# Editing a minibinder against a Bacteroidota aldehyde-activating protein

A phenylalanine in a serine-rich loop marks this site on an aldehyde-activating protein from Bacteroidota. It shares the surface with a tyrosine, several charged side chains and the chain's terminal leucine.

Target: MNLEKCKCQNLPIDYSNFDSENFVGIDKTNGRFGEVTIRHCKNCNSFWIRYFVEYESFSESGRWFTGIIKENDIKEITPENSVEYIRSLDWYFYGGSYFRTTGKKGHGRVRVDL

Starting 91-residue binder: QEEIFIMALDGDDDNITPDTEVLIVVRMTLPAGAPIASDAELIARAVALLRAQGYDVDPERMRVQVKYDDDGRPVVNVGANVVYRELRRRR

Predicted starting complex, target first:
Amino acid sequence: MNLEKCKCQNLPIDYSNFDSENFVGIDKTNGRFGEVTIRHCKNCNSFWIRYFVEYESFSESGRWFTGIIKENDIKEITPENSVEYIRSLDWYFYGGSYFRTTGKKGHGRVRVDL
Amino acid sequence: QEEIFIMALDGDDDNITPDTEVLIVVRMTLPAGAPIASDAELIARAVALLRAQGYDVDPERMRVQVKYDDDGRPVVNVGANVVYRELRRRR
Repeated sequence: MNLEKCKCQNLPIDYSNFDSENFVGIDKTNGRFGEVTIRHCKNCNSFWIRYFVEYESFSESGRWFTGIIKENDIKEITPENSVEYIRSLDWYFYGGSYFRTTGKKGHGRVRVDL
Repeated sequence: QEEIFIMALDGDDDNITPDTEVLIVVRMTLPAGAPIASDAELIARAVALLRAQGYDVDPERMRVQVKYDDDGRPVVNVGANVVYRELRRRR
């Protein structure tokens, strides 16, 4: 059963597609303090996990990663397991904060620490 | 407990070119309760570690960030924003 791709899956991310954002917490692993949230798309009812990390002492160091999380997995997500969750997805979107980059689709390693 | 990493500012680490703007960081994770050296000492150590790997970074451009992980260990990041080709100018 194939559905046409929702516009929430287009880059650059259009945040007006989302009608809620739930804060999961802060991932302090390796001192990076990644911010983890879950958003709901009002158009297709998909849920999206988002991981954002930056190194505040360094200019434009921000990185973001986001992908579709299964609704049943939401209760199992912690800040600390979120990177591994995103790594396990078939694909996710990611990017940096420099010059409003549009982002890219990727898979595998989530480069939060290199 | 030292790690060196290079992060493209646009997030595309797989396509770094000589013109790519990057953040290069030396990360030093210390035992919980360990004293933290001065910024100058941390920068000098980071420069030495980078030089050993063939990278040359002007110490005046480096900044120090200290955070603490869940176990209370200091995580020290010493880094600089540079253009990638600048990292290997000394040969």

All structures and binding outcomes here were computed, and none was tested experimentally. Every swap was made in the binder, and each mutant was built from and compared with the running best.

## 1. E21Y, L23V

On strand 2, E21 had no steady partner and L23 lay against target F58. Predicted affinity decreased sharply. V23 touched target F58 and S61, while Y21 only grazed target Y98. Shortening the leucine may have loosened the packing, though neither swap was isolated.

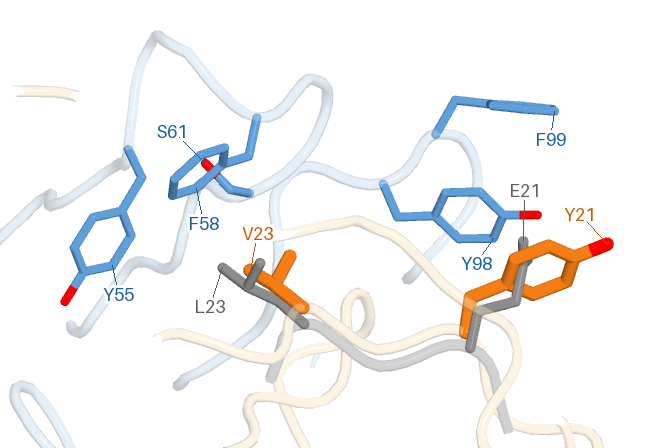
L23V and E21Y near target F58, S61 and Y98, with old side chains gray, new ones orange and target residues blue. These views use one predicted model apiece and draw its polar contacts as dashes; the text follows the consensus of the predictions, so the two can differ.

## 2. E21Y, N81H

E21Y was paired with a swap at strand 4's N81, which hydrogen-bonded to the target's S59 backbone. This mutant was expected to be a weaker binder. H81 kept that bond and packed against target F58 and S59, but Y21 found no partner and binder L9 left target E60. The added rings apparently offered little.

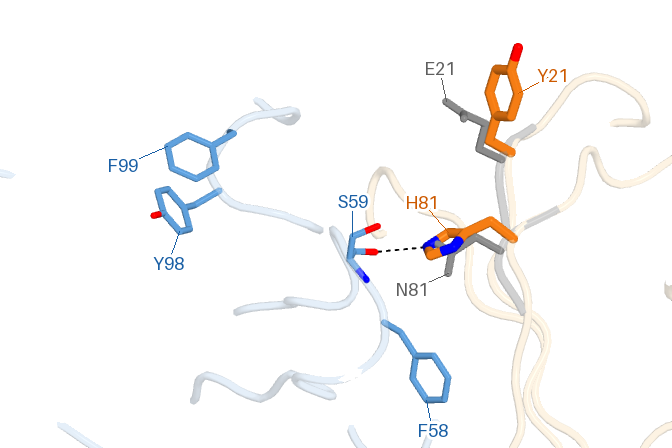
N81H and E21Y with target F58, S59 and Y98.

## 3. D13H, R63Q

Loop residue D13 formed a salt bridge with target R63 and touched target R111; the binder's own R63, on strand 3, rested on target F58. Predicted affinity decreased. Both replacements kept their packing, but the bridge vanished, as did hydrogen bonds from binder A8 and D10. The aspartate's charge may have anchored this loop.

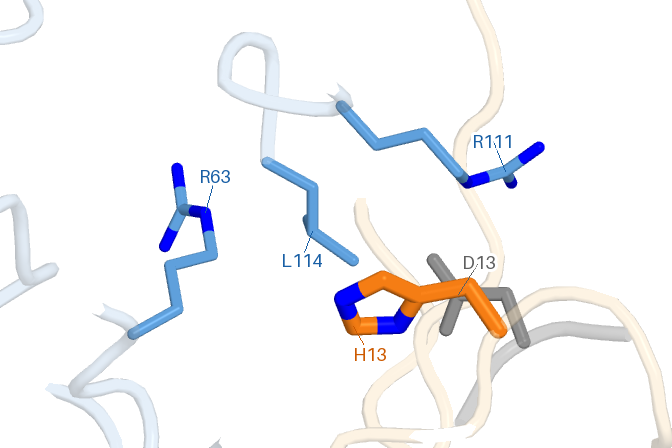
D13H beside target R63, R111 and L114.

## 4. R27I

R27, on strand 2, hydrogen-bonded to target Y55 and paired with target D113. With this swap, predicted affinity increased, and the mutant became the running best. I27 traded those polar links for packing against target L114, while binder M7 reached target S61. Nonpolar contact with the terminal leucine plausibly helped, although neighboring contacts also rearranged.

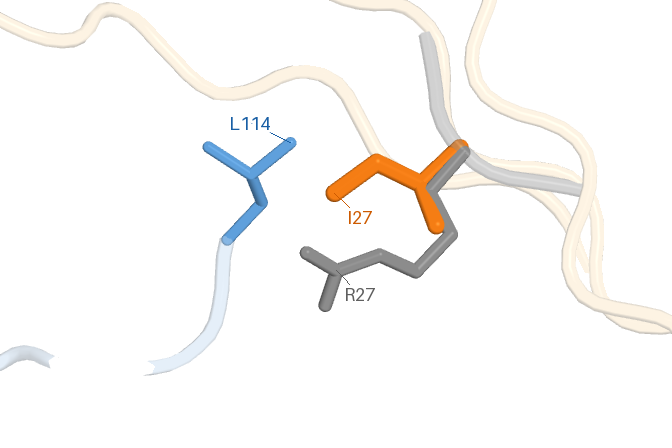
R27I beside target L114, with the old binder laid onto the new pose.

## 5. L9W, V25I

Loop residue L9 touched target E60, and V25 on strand 2 touched target L114. The mutant was expected to be a far weaker binder. It could not be placed reliably on the target, so crowding by the larger side chains remained a guess.

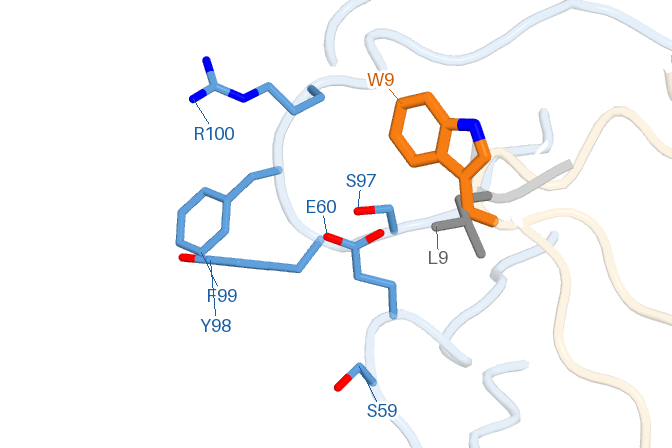
L9W near target E60, S97 and R100.

## 6. M7W, A8D, D13Q

On strand 1, M7 packed against target Y55, S61 and R63, and A8's backbone bonded to that arginine. D13 bridged target R63 and R111. Predicted affinity decreased steeply, and no dependable binding arrangement emerged. A bulky indole and a relocated negative charge may have disrupted the fit around the arginines.

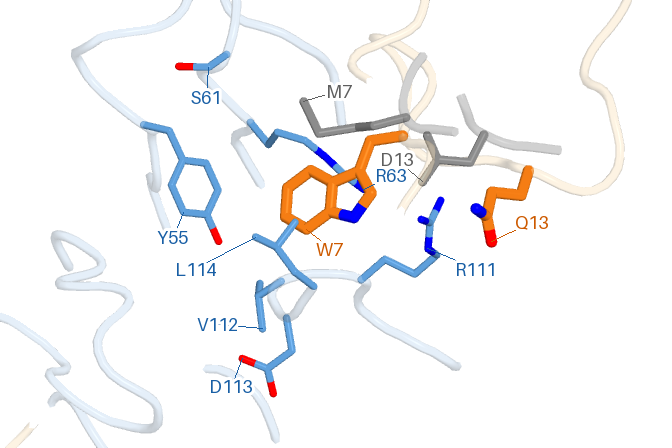
M7W and D13Q among target Y55, S61, R63 and R111.

## 7. A8E, D13E, I27K

A8 and D13 both held target R63, with D13 also bridging target R111, while I27 leaned on target L114. A much weaker binder was predicted. K27 bonded to the target's L114 backbone and E13 kept the R111 bridge, but E8 barely reached target R63 and E13 no longer paired with it. Negative charge alone seemed insufficient; side-chain length may have mattered too.

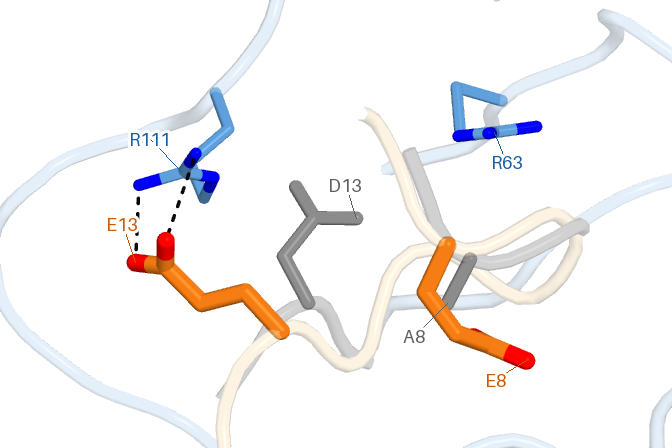
D13E and A8E beside target R63 and R111.

## 8. M7R, V25S

M7 sat against target Y55, S61 and R63, and V25 against target L114. Predicted affinity decreased greatly, leaving the binder's position uncertain. The swaps made two nonpolar positions polar, and the new arginine could have repelled target R63.

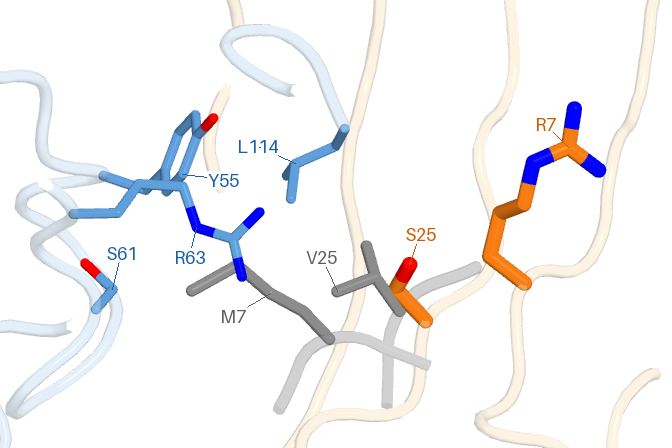
M7R and V25S near target Y55, S61, R63 and L114, with the mutant laid onto the earlier design's pose.

## 9. Q65V

Strand 3's Q65 lay along target Y55, S57 and F58. This single swap was expected to give a far weaker binder. V65 lost target Y55, binder V64 lost its backbone bond to target S57, and binder I27 left target L114. A short, branched side chain probably could not span this loop.

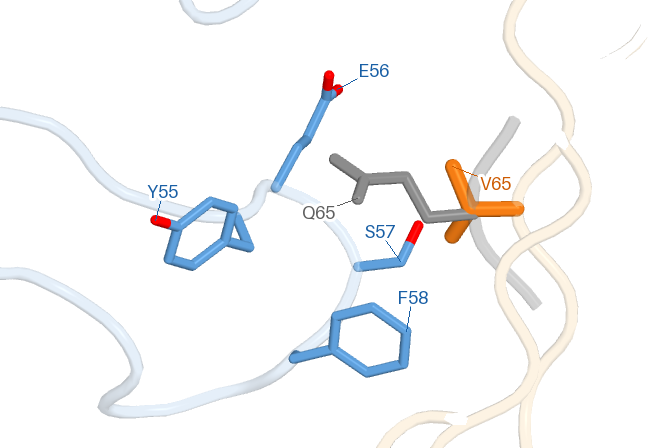
Q65V against target Y55, E56, S57 and F58.

## 10. L9I, D12E

In the loop after strand 1, L9 touched target E60 and D12 paired with target K104. Despite the conservative chemistry, predicted affinity decreased sharply. Both contacts survived, and I9 added a backbone bond to target S97. Binder M7, D10 and E21 lost contacts, but these hardly explained so large a drop.

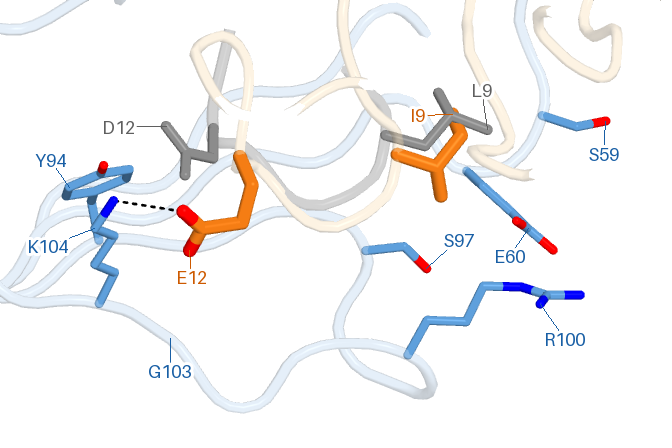
L9I and D12E with target E60, S97 and K104.

## 11. A8K, D14G

A8's backbone bonded to target R63, and loop residue D14 formed a salt bridge with target R111. The mutant was expected to bind far more weakly, and its placement was unreliable. Adding a lysine and removing an aspartate likely clashed with this positive patch's preference for acids.

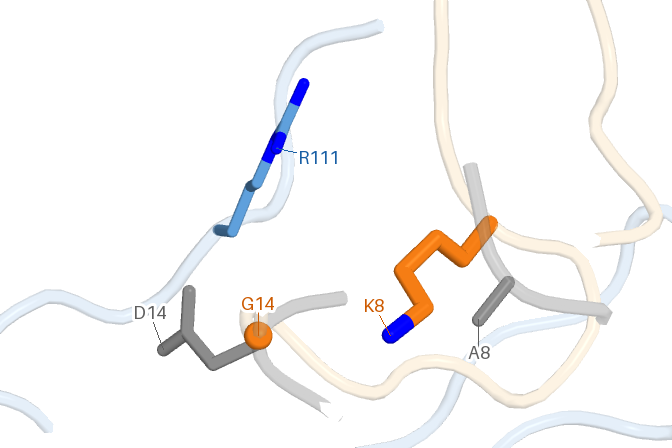
D14G and A8K, shown with target R111.

## 12. K67R, N77R

K67, on strand 3, bonded to the target's N30 backbone and paired with target D113. N77, on strand 4, packed against target F58 and L114. The pair was expected to make a stronger binder and became the running best.

R67 bridged target E56, bonded to the target's R32 and E54 backbones, and packed against target G31, F33 and Y55. R77 took over the D113 bridge, bonded to target Y55 and the N30 and G31 backbones, and lay against Y55 and F58. Arginine's reach and branched hydrogen-bonding tip probably suited these loops, though the two effects were not separated.

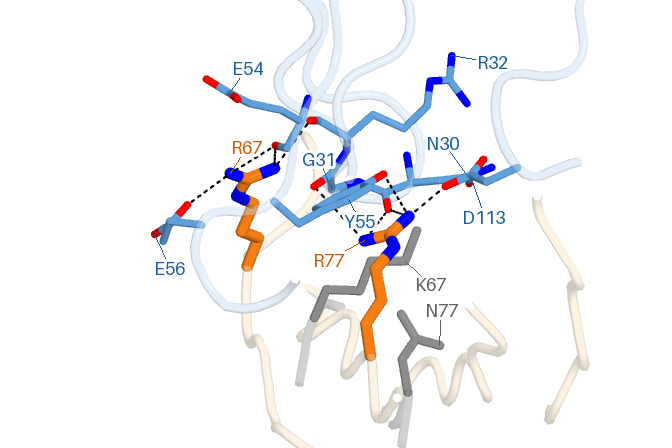
K67R and N77R among target N30, G31, Y55, E56 and D113.

## 13. Y68R, D69M, D70Q

At the end of strand 3, Y68 brushed target F33 and D69 touched target N30; loop residue D70 sat near the like-charged target E80. Predicted affinity was essentially unchanged, so the running best stayed. M69 still touched target N30, while R68 and Q70 made only glancing contacts, suggesting a tolerant edge.

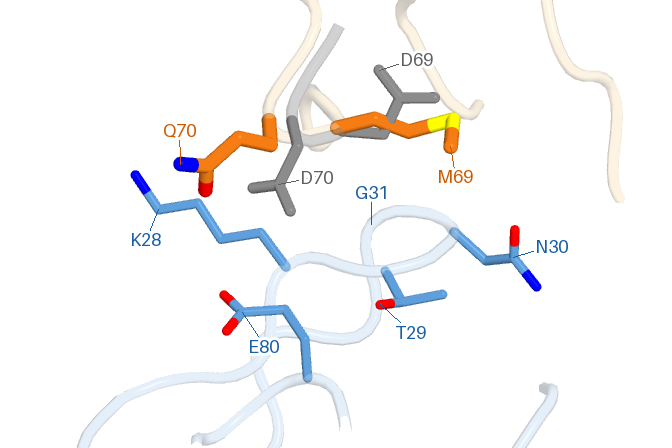
D69M and D70Q near target K28, N30 and E80.

## 14. D13Q, D14Y, V25N

D13 and D14 bridged target R63 and R111, respectively, while V25 skimmed target F58. A large decrease in affinity was predicted. The binder shifted, Q13 merely brushed target R109, and Y14 and N25 had no steady partners. Binder F5 also left target D113 and L114. Losing both acids may have let the interface slip.

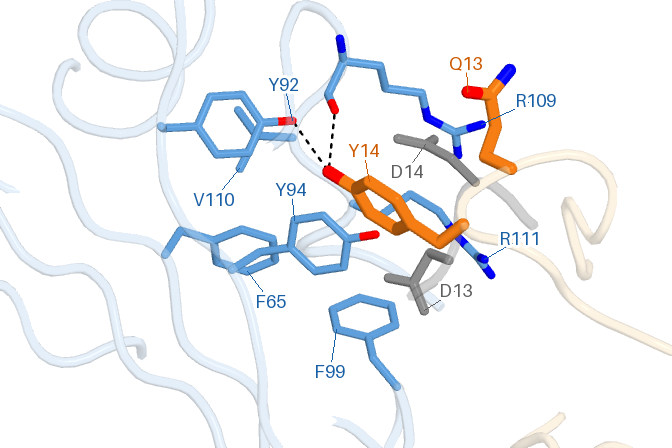
D13Q and D14Y near target R109 and R111, with the old binder laid onto the new pose.

## 15. F5I, D13P, R67Y

Strand 1's F5 covered target D113 and L114, D13 bridged target R63, and R67 bridged target E56 amid backbone hydrogen bonds. This mutant was expected to be a much weaker binder. I5 kept only target L114, P13 only target R111, and Y67 simply rested on target N30 and G31. Removing salt bridges in separate regions was a likely cause.

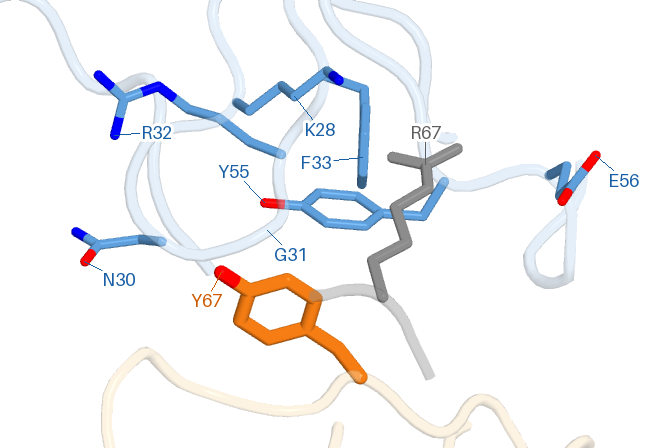
R67Y beside target N30, G31, F33 and E56.

## 16. I27R, Q65E, R67K

I27 now barely reached target D113. Q65 packed along target Y55 through F58, hydrogen-bonding to E56 and S57, and R67 paired with target E56. Predicted affinity increased, making this the running best.

The restored R27 bridged target D113, bonded to the target's L114 backbone and packed against that leucine, as isoleucine once had. E65 kept bonds to target S57 and the E56 backbone despite the nearby like charge, and K67 kept the E56 bridge. Glutamate's resemblance to glutamine probably preserved the fit, but no swap could be credited alone.

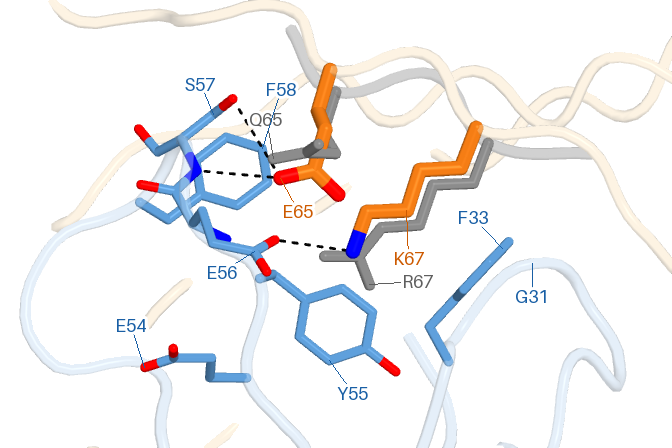
Q65E and R67K along target F33, Y55, E56, S57 and F58.

## 17. P18D, Q53D

Neither P18, in a loop, nor Q53, in the helix, had steady target contact. Predicted affinity held roughly level, and the swaps were not kept. Neither aspartate found a partner, which probably explained the small effect, although binder L9 and E65 lost hydrogen bonds.

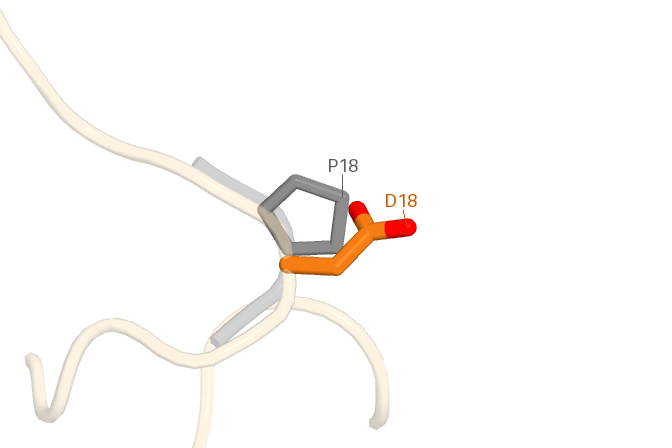
P18D, with no target residue close enough to be drawn.

## What the predictions favor

Mutant 16 was the best overall, with a confidently modelled interface and much higher predicted affinity than the start. Because positions 27 and 67 had reverted, it differed only by Q65E and N77R.

Final binder: QEEIFIMALDGDDDNITPDTEVLIVVRMTLPAGAPIASDAELIARAVALLRAQGYDVDPERMRVEVKYDDDGRPVVRVGANVVYRELRRRR

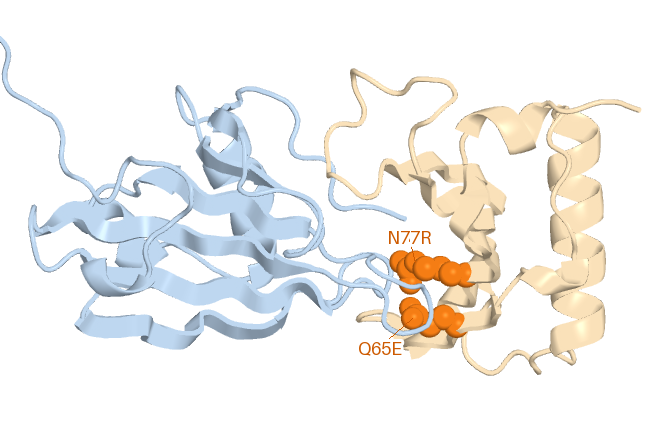
The final complex, with the target pale blue, the binder pale orange and side chains that differ from the start as orange spheres.

The predictions favored long, polar side chains across the binder's sheet: glutamate or glutamine at 65 along target Y55 to F58, arginine at 77 reaching the target's N30 and G31 backbones, and lysine or arginine at 67 facing target E56. Position 27 did well when packed against target L114, with arginine also engaging target D113.

Binder F5, M7 and L23 supplied nonpolar cover for target L114 and F58. Aspartates at binder 12, 13 and 14 matched target K104, R63 and R111, beside backbone bonds from binder positions 8 to 10.

The clearest swap to avoid was valine at binder position 65. Mutants that replaced D13 or D14, put charge at 8, or altered M7, L9 or V25 were also all predicted to be weaker, though each carried other swaps that may have shared the blame.